Mutations in a nanobody modelled against a Cytophagales glutaredoxin

The starting design is a 121-residue nanobody with no well-defined placement on its target, a glutaredoxin from Cytophagales, or possibly one domain of that protein. Nothing here is measured: all structures and outcomes are computed. Residues are numbered sequentially along each chain, not by an antibody scheme, and every mutation is in the binder.

Target sequence: MRVHPSELYFYHSSAQSNDKQTKAYAKSLTKFVNEIDVINEPITATKWNEILGMLELRPKDLLNRSHPDYQNQIAGKDWDDEGWINILVKFPHLISSPIAIYKNKAVFCKTPTDILKLD

Starting design: QVQLQESGGGLVQPGGSLRLSCAASGRIFYRIAWSWFRQAPGKEREFVAVARKSRDRTFYADSVQGRFTVSRDDAKNTVYLQMNSLKPEDTAVYYCAIIVWGPGGDIEEYWGQGTQVTVSS

Modelled complex:
Amino acid sequence: MRVHPSELYFYHSSAQSNDKQTKAYAKSLTKFVNEIDVINEPITATKWNEILGMLELRPKDLLNRSHPDYQNQIAGKDWDDEGWINILVKFPHLISSPIAIYKNKAVFCKTPTDILKLD
Amino acid sequence: QVQLQESGGGLVQPGGSLRLSCAASGRIFYRIAWSWFRQAPGKEREFVAVARKSRDRTFYADSVQGRFTVSRDDAKNTVYLQMNSLKPEDTAVYYCAIIVWGPGGDIEEYWGQGTQVTVSS
């Protein structure tokens, strides 16, 4: 059975304004770009665990910590591992940058050109 | 550090052509890609084209697809943008960028100063 090995998964928040350049670079890597708006298409706890494993990042590393919702509801509390995953599920608008997954590699795109690490 | 200089801009009538050049100087450790962006007055800078070193892959914004062609001459450290069938909407300052792996293992990008392209009847 044929799998499409060149599909790129592009996770972004419609609440963020700077993903257009990152998306353009994604399309230079492959024509098969699957865009997922995490606001409109909620990511499961299982999928978040998968993504974080590939990124080798903590949940906290993905979040806009200066946002009032982070400061008021998340900061300064003692969250266990499951609690942190649930924060990503509950607060997808706090995801600060696009996440791209391509050929079983993942990158957190703090700048638009970071996605070119997937080449 | 890398310095970029664009050239080849100018005034042209609708339907005309221009060829932009962007020459890089300085130490380049490992090139990943060349890109072109443009910025019209009062607008955000927008992506135009990218030429990746790997497999000579190129990608173009929808607005220029089929009219613009990006190419490079690695021996001269130069990237080109051939612009055909120019329209007034193409009027902008055109910037090139080079994307490289830096010596610390991070992506670095360098930008040129821009060259003006004006398309008017």

The first variant, Ser35Met/Arg52Tyr/Phe59Tyr, is predicted to destabilize binding. It removes a small polar side chain from CDR1, and a positive charge from CDR2, which also gains a hydroxyl at position 59. Neither this variant nor the start settles into a reliable pose, so contacts cannot explain the difference.

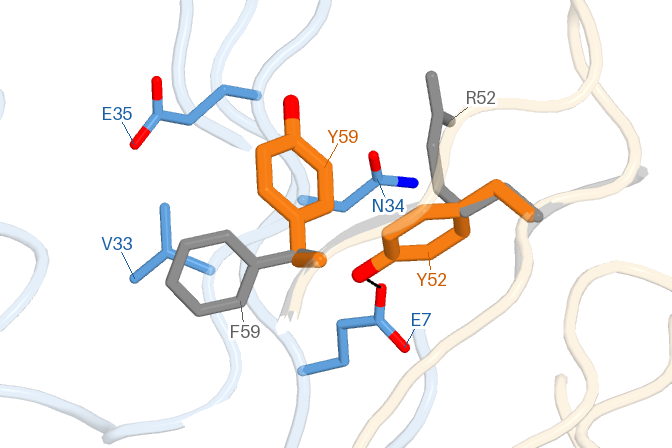
Arg52Tyr and Phe59Tyr near target Glu7, Val33, Asn34 and Glu35, with the old binder laid onto the new pose, old side chains in gray, new ones in orange and target residues in blue. These views use one predicted model apiece and draw its polar contacts as dashes; the description keeps to bonds found in a majority of the models.

As a variant of the starting design, Ile107Leu is a weaker predicted binder. The mutation keeps this CDR3 residue hydrophobic and only moves its branch point. The placement remains uncertain and offers no explanation.

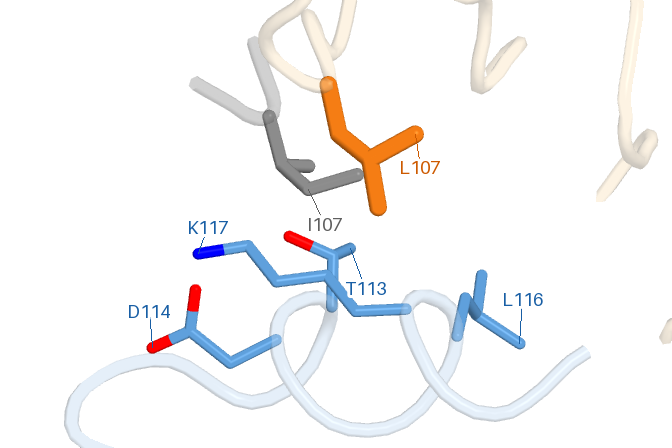
Ile107Leu with target Thr113, Asp114, Leu116 and Lys117.

Val50Tyr/Arg52His/Ile99Gln yields a binder expected to grip the target less firmly than the start. It puts two rings into CDR2 and a polar amide into CDR3, again without a dependable pose to interpret. The starting design is retained.

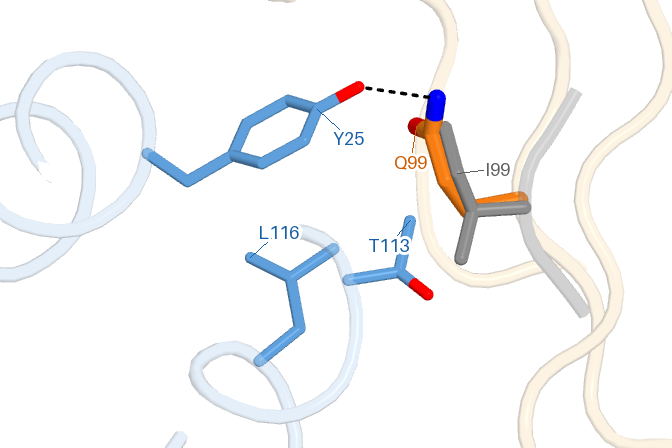
Ile99Gln with target Tyr25, Thr113 and Leu116.

When Phe59Tyr/Ile99Val/Glu109Arg is introduced, predicted binding improves. The nanobody now has a defined position across two helical stretches of the target. In CDR2, Tyr59 lies against target Ala24, Lys27 and Ser28. In CDR3, Val99 packs against target Tyr25, Thr113 and Leu116, while Arg109 hydrogen-bonds to Gln21 and Tyr25 and touches Thr113. Valine plausibly suits a compact, largely nonpolar patch, and arginine supplies long-reaching hydrogen-bond donors that glutamate lacks. Their separate contributions are unresolved, and all three mutations are carried forward.

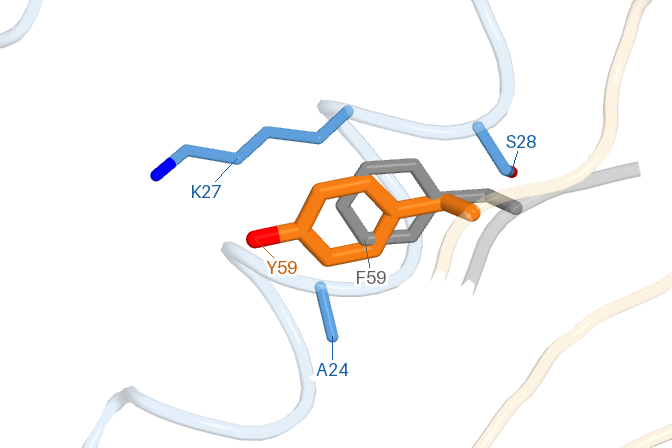
Phe59Tyr with target Ala24, Lys27 and Ser28.

The next variant, Arg52Leu, is strongly destabilizing for the modelled complex. Binder Arg52 packs against target Ser28 and Leu29, hydrogen-bonds to the Ser28 backbone and forms a salt bridge with the terminal Asp119. Leucine can make neither polar interaction, and the pose becomes unreliable. This particular design seems to depend on that CDR2 anchor, so the arginine stays.

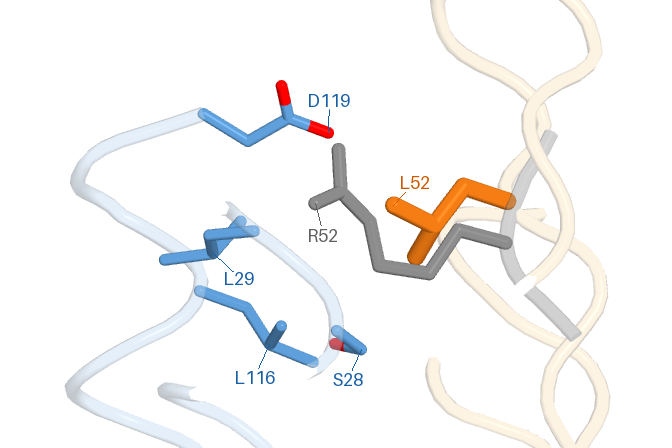
Arg52Leu with target Ser28, Leu29, Leu116 and Asp119.

Relative to the best design so far, Ile32Val is a stronger predicted binder. This CDR1 residue rests on target Leu116 both before and after losing a carbon, and binder Trp101 gains a contact with target Lys117. The shorter side chain may let the neighbouring CDR3 settle closer while preserving the hydrophobic contact. Val32 is kept.

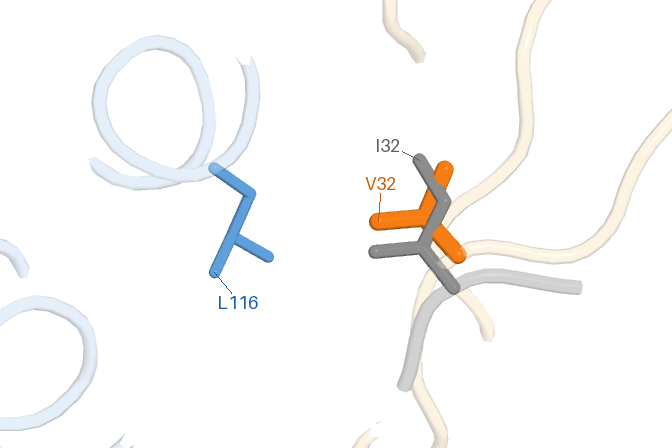
Ile32Val with target Leu116.

Arg52Tyr/Arg109Leu gives a binder whose computed grip is far less firm. It removes both the Arg52 salt bridge to target Asp119 and the Arg109 hydrogen bonds to target Gln21 and Tyr25, and no reliable pose remains. Losing polar anchors in two loops at once is a likely cause, though their shares cannot be separated.

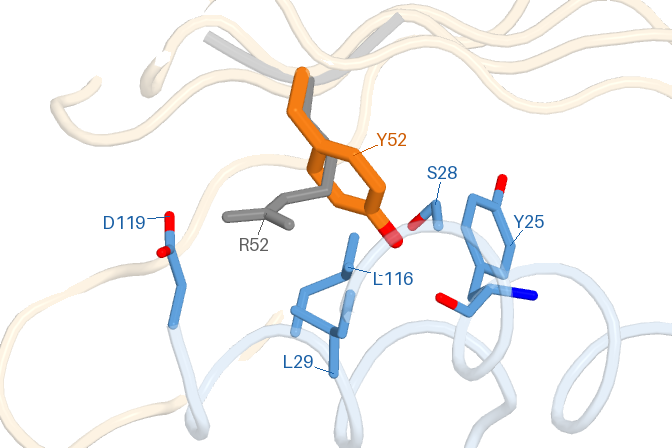
Arg52Tyr with target Tyr25, Ser28, Leu29, Leu116 and Asp119, the variant laid onto the earlier design's pose.

When Ser54Lys/Tyr59Phe/Arg109Glu is introduced, predicted binding weakens sharply. Binder Ser54 only grazes target Asp119, whereas the other two mutations revert residues with established contacts. Phe59 retains the ring that lay on target Ala24, Lys27 and Ser28, but Glu109 cannot donate the hydrogen bonds made by arginine. That may account for the loss of a defined pose, although no mutation is isolated here.

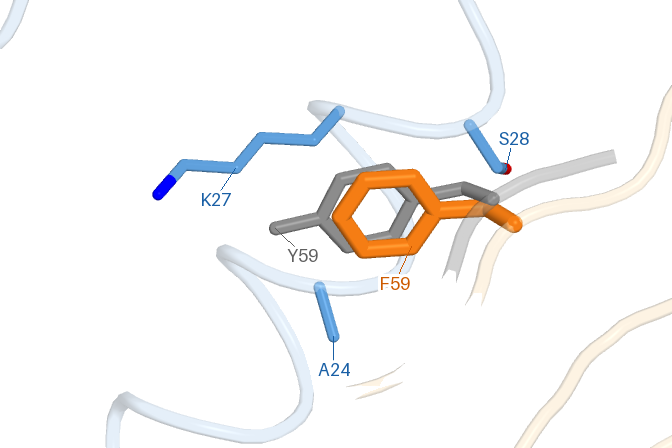
Tyr59Phe with target Ala24, Lys27 and Ser28.

The variant Ser35Trp/Val99Phe/Ile107Leu is predicted to be strongly destabilizing. In the best design so far, binder Ser35 hydrogen-bonds to target Tyr25, Val99 packs against target Thr113 and Leu116, and Ile107 covers those two residues and Lys117. The variant has no stable placement, possibly because two large aromatic rings crowd a surface previously met by small side chains.

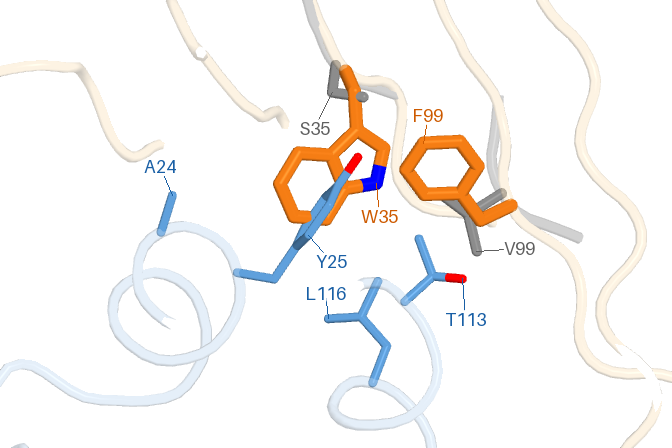
Ser35Trp and Val99Phe with target Ala24, Tyr25, Thr113 and Leu116, the variant laid onto the earlier design's pose.

Compared with the best design so far, Arg52Lys/Val99Met/Ile107Ala is a far weaker binder in the prediction, and its position is uncertain. Lysine keeps the charge facing target Asp119 but has fewer hydrogen-bond donors than arginine. Methionine is longer and more flexible than valine, and alanine removes most of the side chain that covered target Thr113, Leu116 and Lys117. Any of these could contribute.

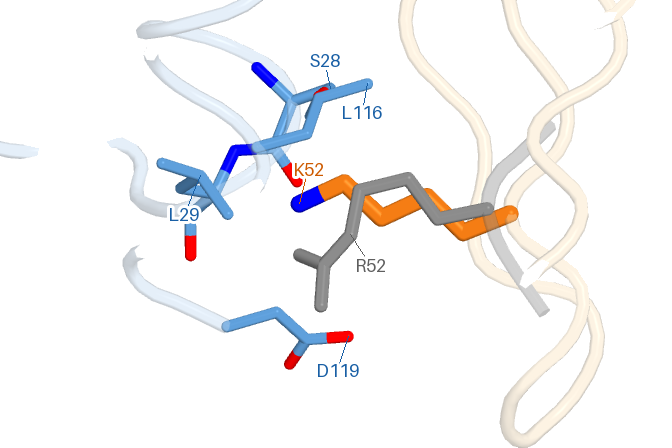
Arg52Lys with target Ser28, Leu29, Leu116 and Asp119, the variant laid onto the earlier design's pose.

Arg109Gln yields a binder expected to hold the target less firmly. Gln109 still touches target Thr113 but makes neither hydrogen bond to Gln21 or Tyr25. Binder Val50 also loses contact with target Ser28, as does binder Trp101 with target Lys117. This single mutation suggests that polarity alone is insufficient, and that the reach and geometry of arginine help seat the wider interface. Arg109 is retained.

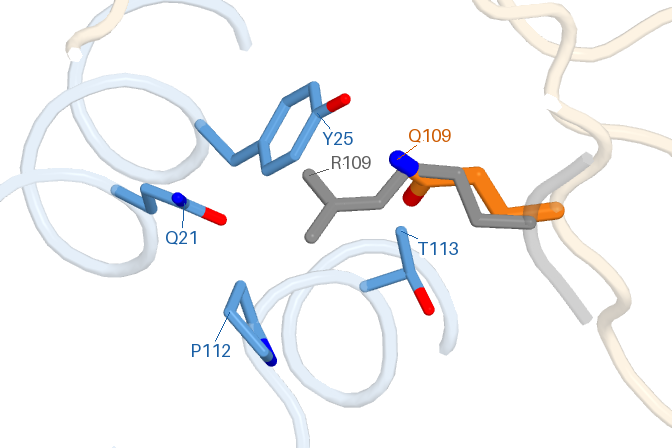
Arg109Gln with target Gln21, Tyr25, Pro112 and Thr113.

With Ser35Trp/Arg52Lys/Tyr59Ile introduced, modelled binding is greatly weakened. The mutations replace the small hydrogen-bonding partner of target Tyr25, alter the group paired with target Asp119 and remove the flat ring from target Ala24, Lys27 and Ser28. The pose is no longer dependable. Crowding by Trp35 is again possible, but remains confounded with other changes.

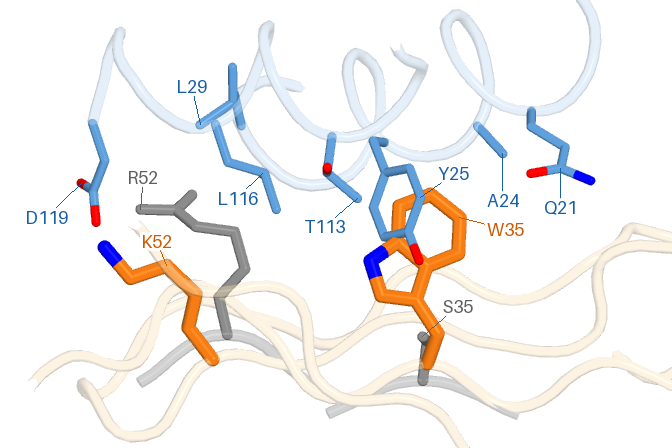
Arg52Lys and Ser35Trp with target Gln21, Ala24, Tyr25, Leu29, Thr113, Leu116 and Asp119, the variant laid onto the earlier design's pose.

The variant Asp106Gly/Arg109Tyr markedly destabilizes the predicted complex. In CDR3, Asp106 forms a salt bridge with target Lys117 while lying near the like-charged Asp114. Glycine removes both attraction and repulsion and may loosen the loop, while tyrosine is unlikely to reproduce the Arg109 hydrogen bonds to target Gln21 and Tyr25. No clear pose survives the pair.

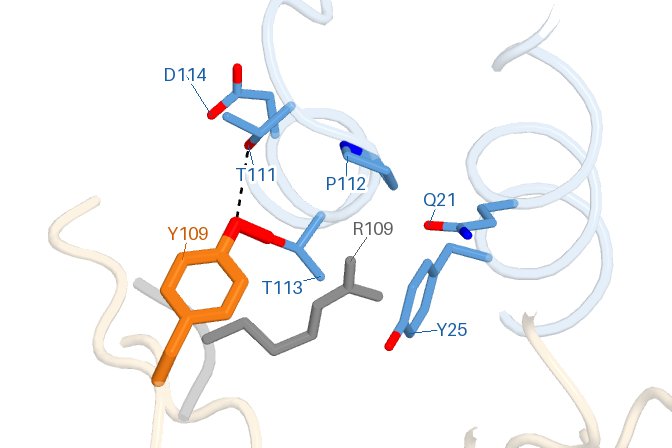
Arg109Tyr with target Gln21, Tyr25, Thr111, Pro112, Thr113 and Asp114.

As a variant of the best design so far, Ser54Lys alone is a stronger predicted binder. Where serine hardly reaches target Asp119, the longer lysine packs against it, and its positive charge probably suits this acidic end of the chain. A salt bridge also appears between binder framework residue Glu44 and target Lys20. Lys54 is kept, and the result points to the reversions at 59 and 109 as the likelier problem in its earlier combination.

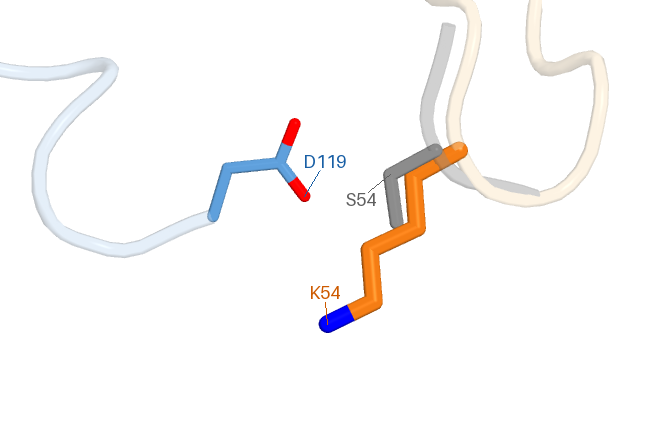
Ser54Lys with target Asp119.

Arg31Leu/Arg52Leu yields a binder computed to grip the target more firmly. Position 31 in CDR1 has no persistent target contact with either side chain. Leu52 still packs against target Ser28, but gives up the Asp119 salt bridge, the Leu29 contact and the hydrogen bonds to the Ser28 and Leu29 backbone. Binder Lys54 now hydrogen-bonds to the Asp119 backbone, while binder Val50 and Val99 lose contact with target Ser28 and Tyr25, respectively.

Arg52Leu was strongly unfavorable earlier, so its effect appears to depend on context. Lys54 may have taken over the anchoring role, but Val32 and Leu31 also distinguish the two cases. Both mutations are carried forward.

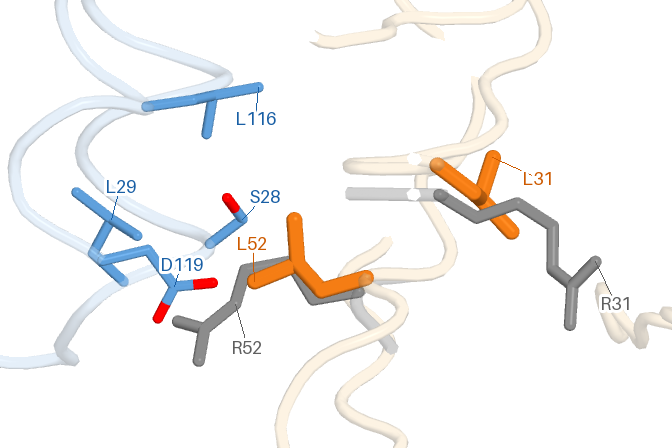
Arg52Leu and Arg31Leu with target Ser28, Leu29, Leu116 and Asp119.

When Val32Ala/Tyr59Trp/Ile107Thr is introduced, predicted binding becomes much weaker. Ala32 no longer holds target Leu116, and Trp59 touches the same target Lys27 and Ser28 as tyrosine. Thr107 hydrogen-bonds to target Thr113 and Asp114 but stops covering Leu116 and Lys117. Elsewhere, binder Arg55, Arg57 and Trp101 gain contacts with the target Leu29 backbone, Ser28 and Leu116, respectively, and binder Asp106 is no longer close to target Asp114. These gains apparently do not compensate for the aliphatic packing lost around Leu116.

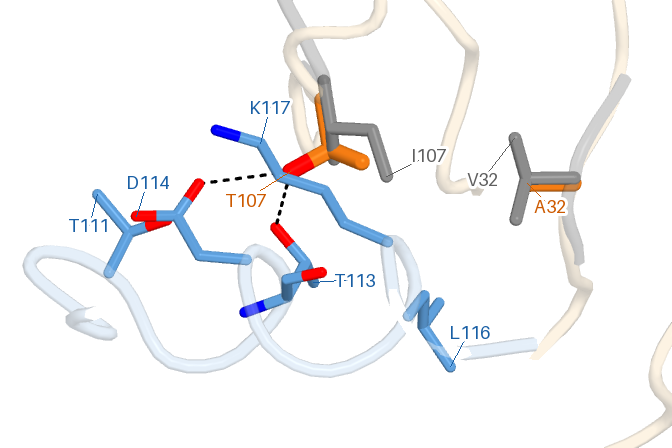
Ile107Thr and Val32Ala with target Thr111, Thr113, Asp114, Leu116 and Lys117.

The variant Asp106Thr/Ile107Leu is predicted to be strongly destabilizing. Thr106 has no lasting contact, so the salt bridge to target Lys117 is gone. Leu107 lies on target Ala24 and Tyr25 instead of Thr113, Leu116 and Lys117, which suggests a shifted binding mode. The like-charge approaches of binder Asp106 to target Asp114 and binder Arg55 to target Lys103 disappear, evidently without offsetting the loss.

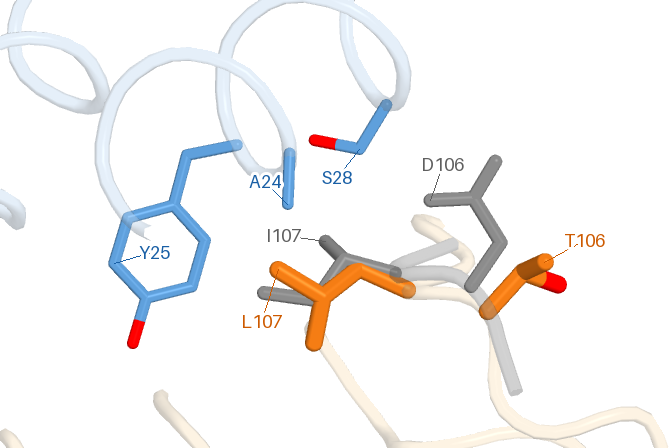
Ile107Leu and Asp106Thr with target Ala24, Tyr25 and Ser28, the old binder laid onto the new pose.

The best design overall carries Arg31Leu/Ile32Val/Arg52Leu/Ser54Lys/Phe59Tyr/Ile99Val/Glu109Arg. It is predicted to bind far better than the start, although confidence in its interface is only moderate.

Final design: QVQLQESGGGLVQPGGSLRLSCAASGRIFYLVAWSWFRQAPGKEREFVAVALKKRDRTYYADSVQGRFTVSRDDAKNTVYLQMNSLKPEDTAVYYCAIVVWGPGGDIERYWGQGTQVTVSS

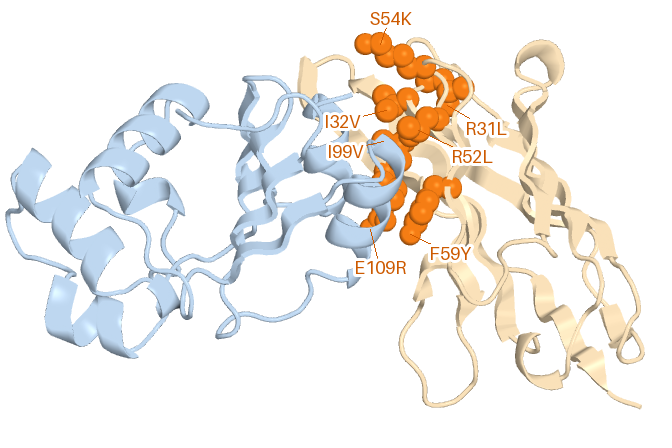
The whole final complex, with the target in pale blue, the binder in pale orange and side chains that differ from the start as orange spheres.

The predictions favor a binder that covers the two helical stretches around target Tyr25 and Leu116 with close-fitting side chains. Compact aliphatic residues, Val32, Val99 and Ile107, meet target Leu116, with Trp101 against the adjacent Lys117. On the other helix, the small Ser35 hydrogen-bonds to target Tyr25, supported by packing from Val50 and framework Phe37. Framework Phe47 covers target Ala24, and the Tyr59 ring lies on target Lys27 and Ser28.

Around this core, the models favor Arg109 as a hydrogen-bond partner for target Gln21 and Tyr25, and an acidic Asp106 opposite target Lys117. They also favor positive CDR2 residues at target Asp119, supplied here by Lys54 and Arg55. Leucine at 52 is favored only in the later background that includes Lys54 and Leu31. The changes to avoid are replacing Arg109 or Ile107 and, on the evidence of combined mutations only, adding bulk at 35 or 99, shrinking 32 to alanine or removing the charge at 106.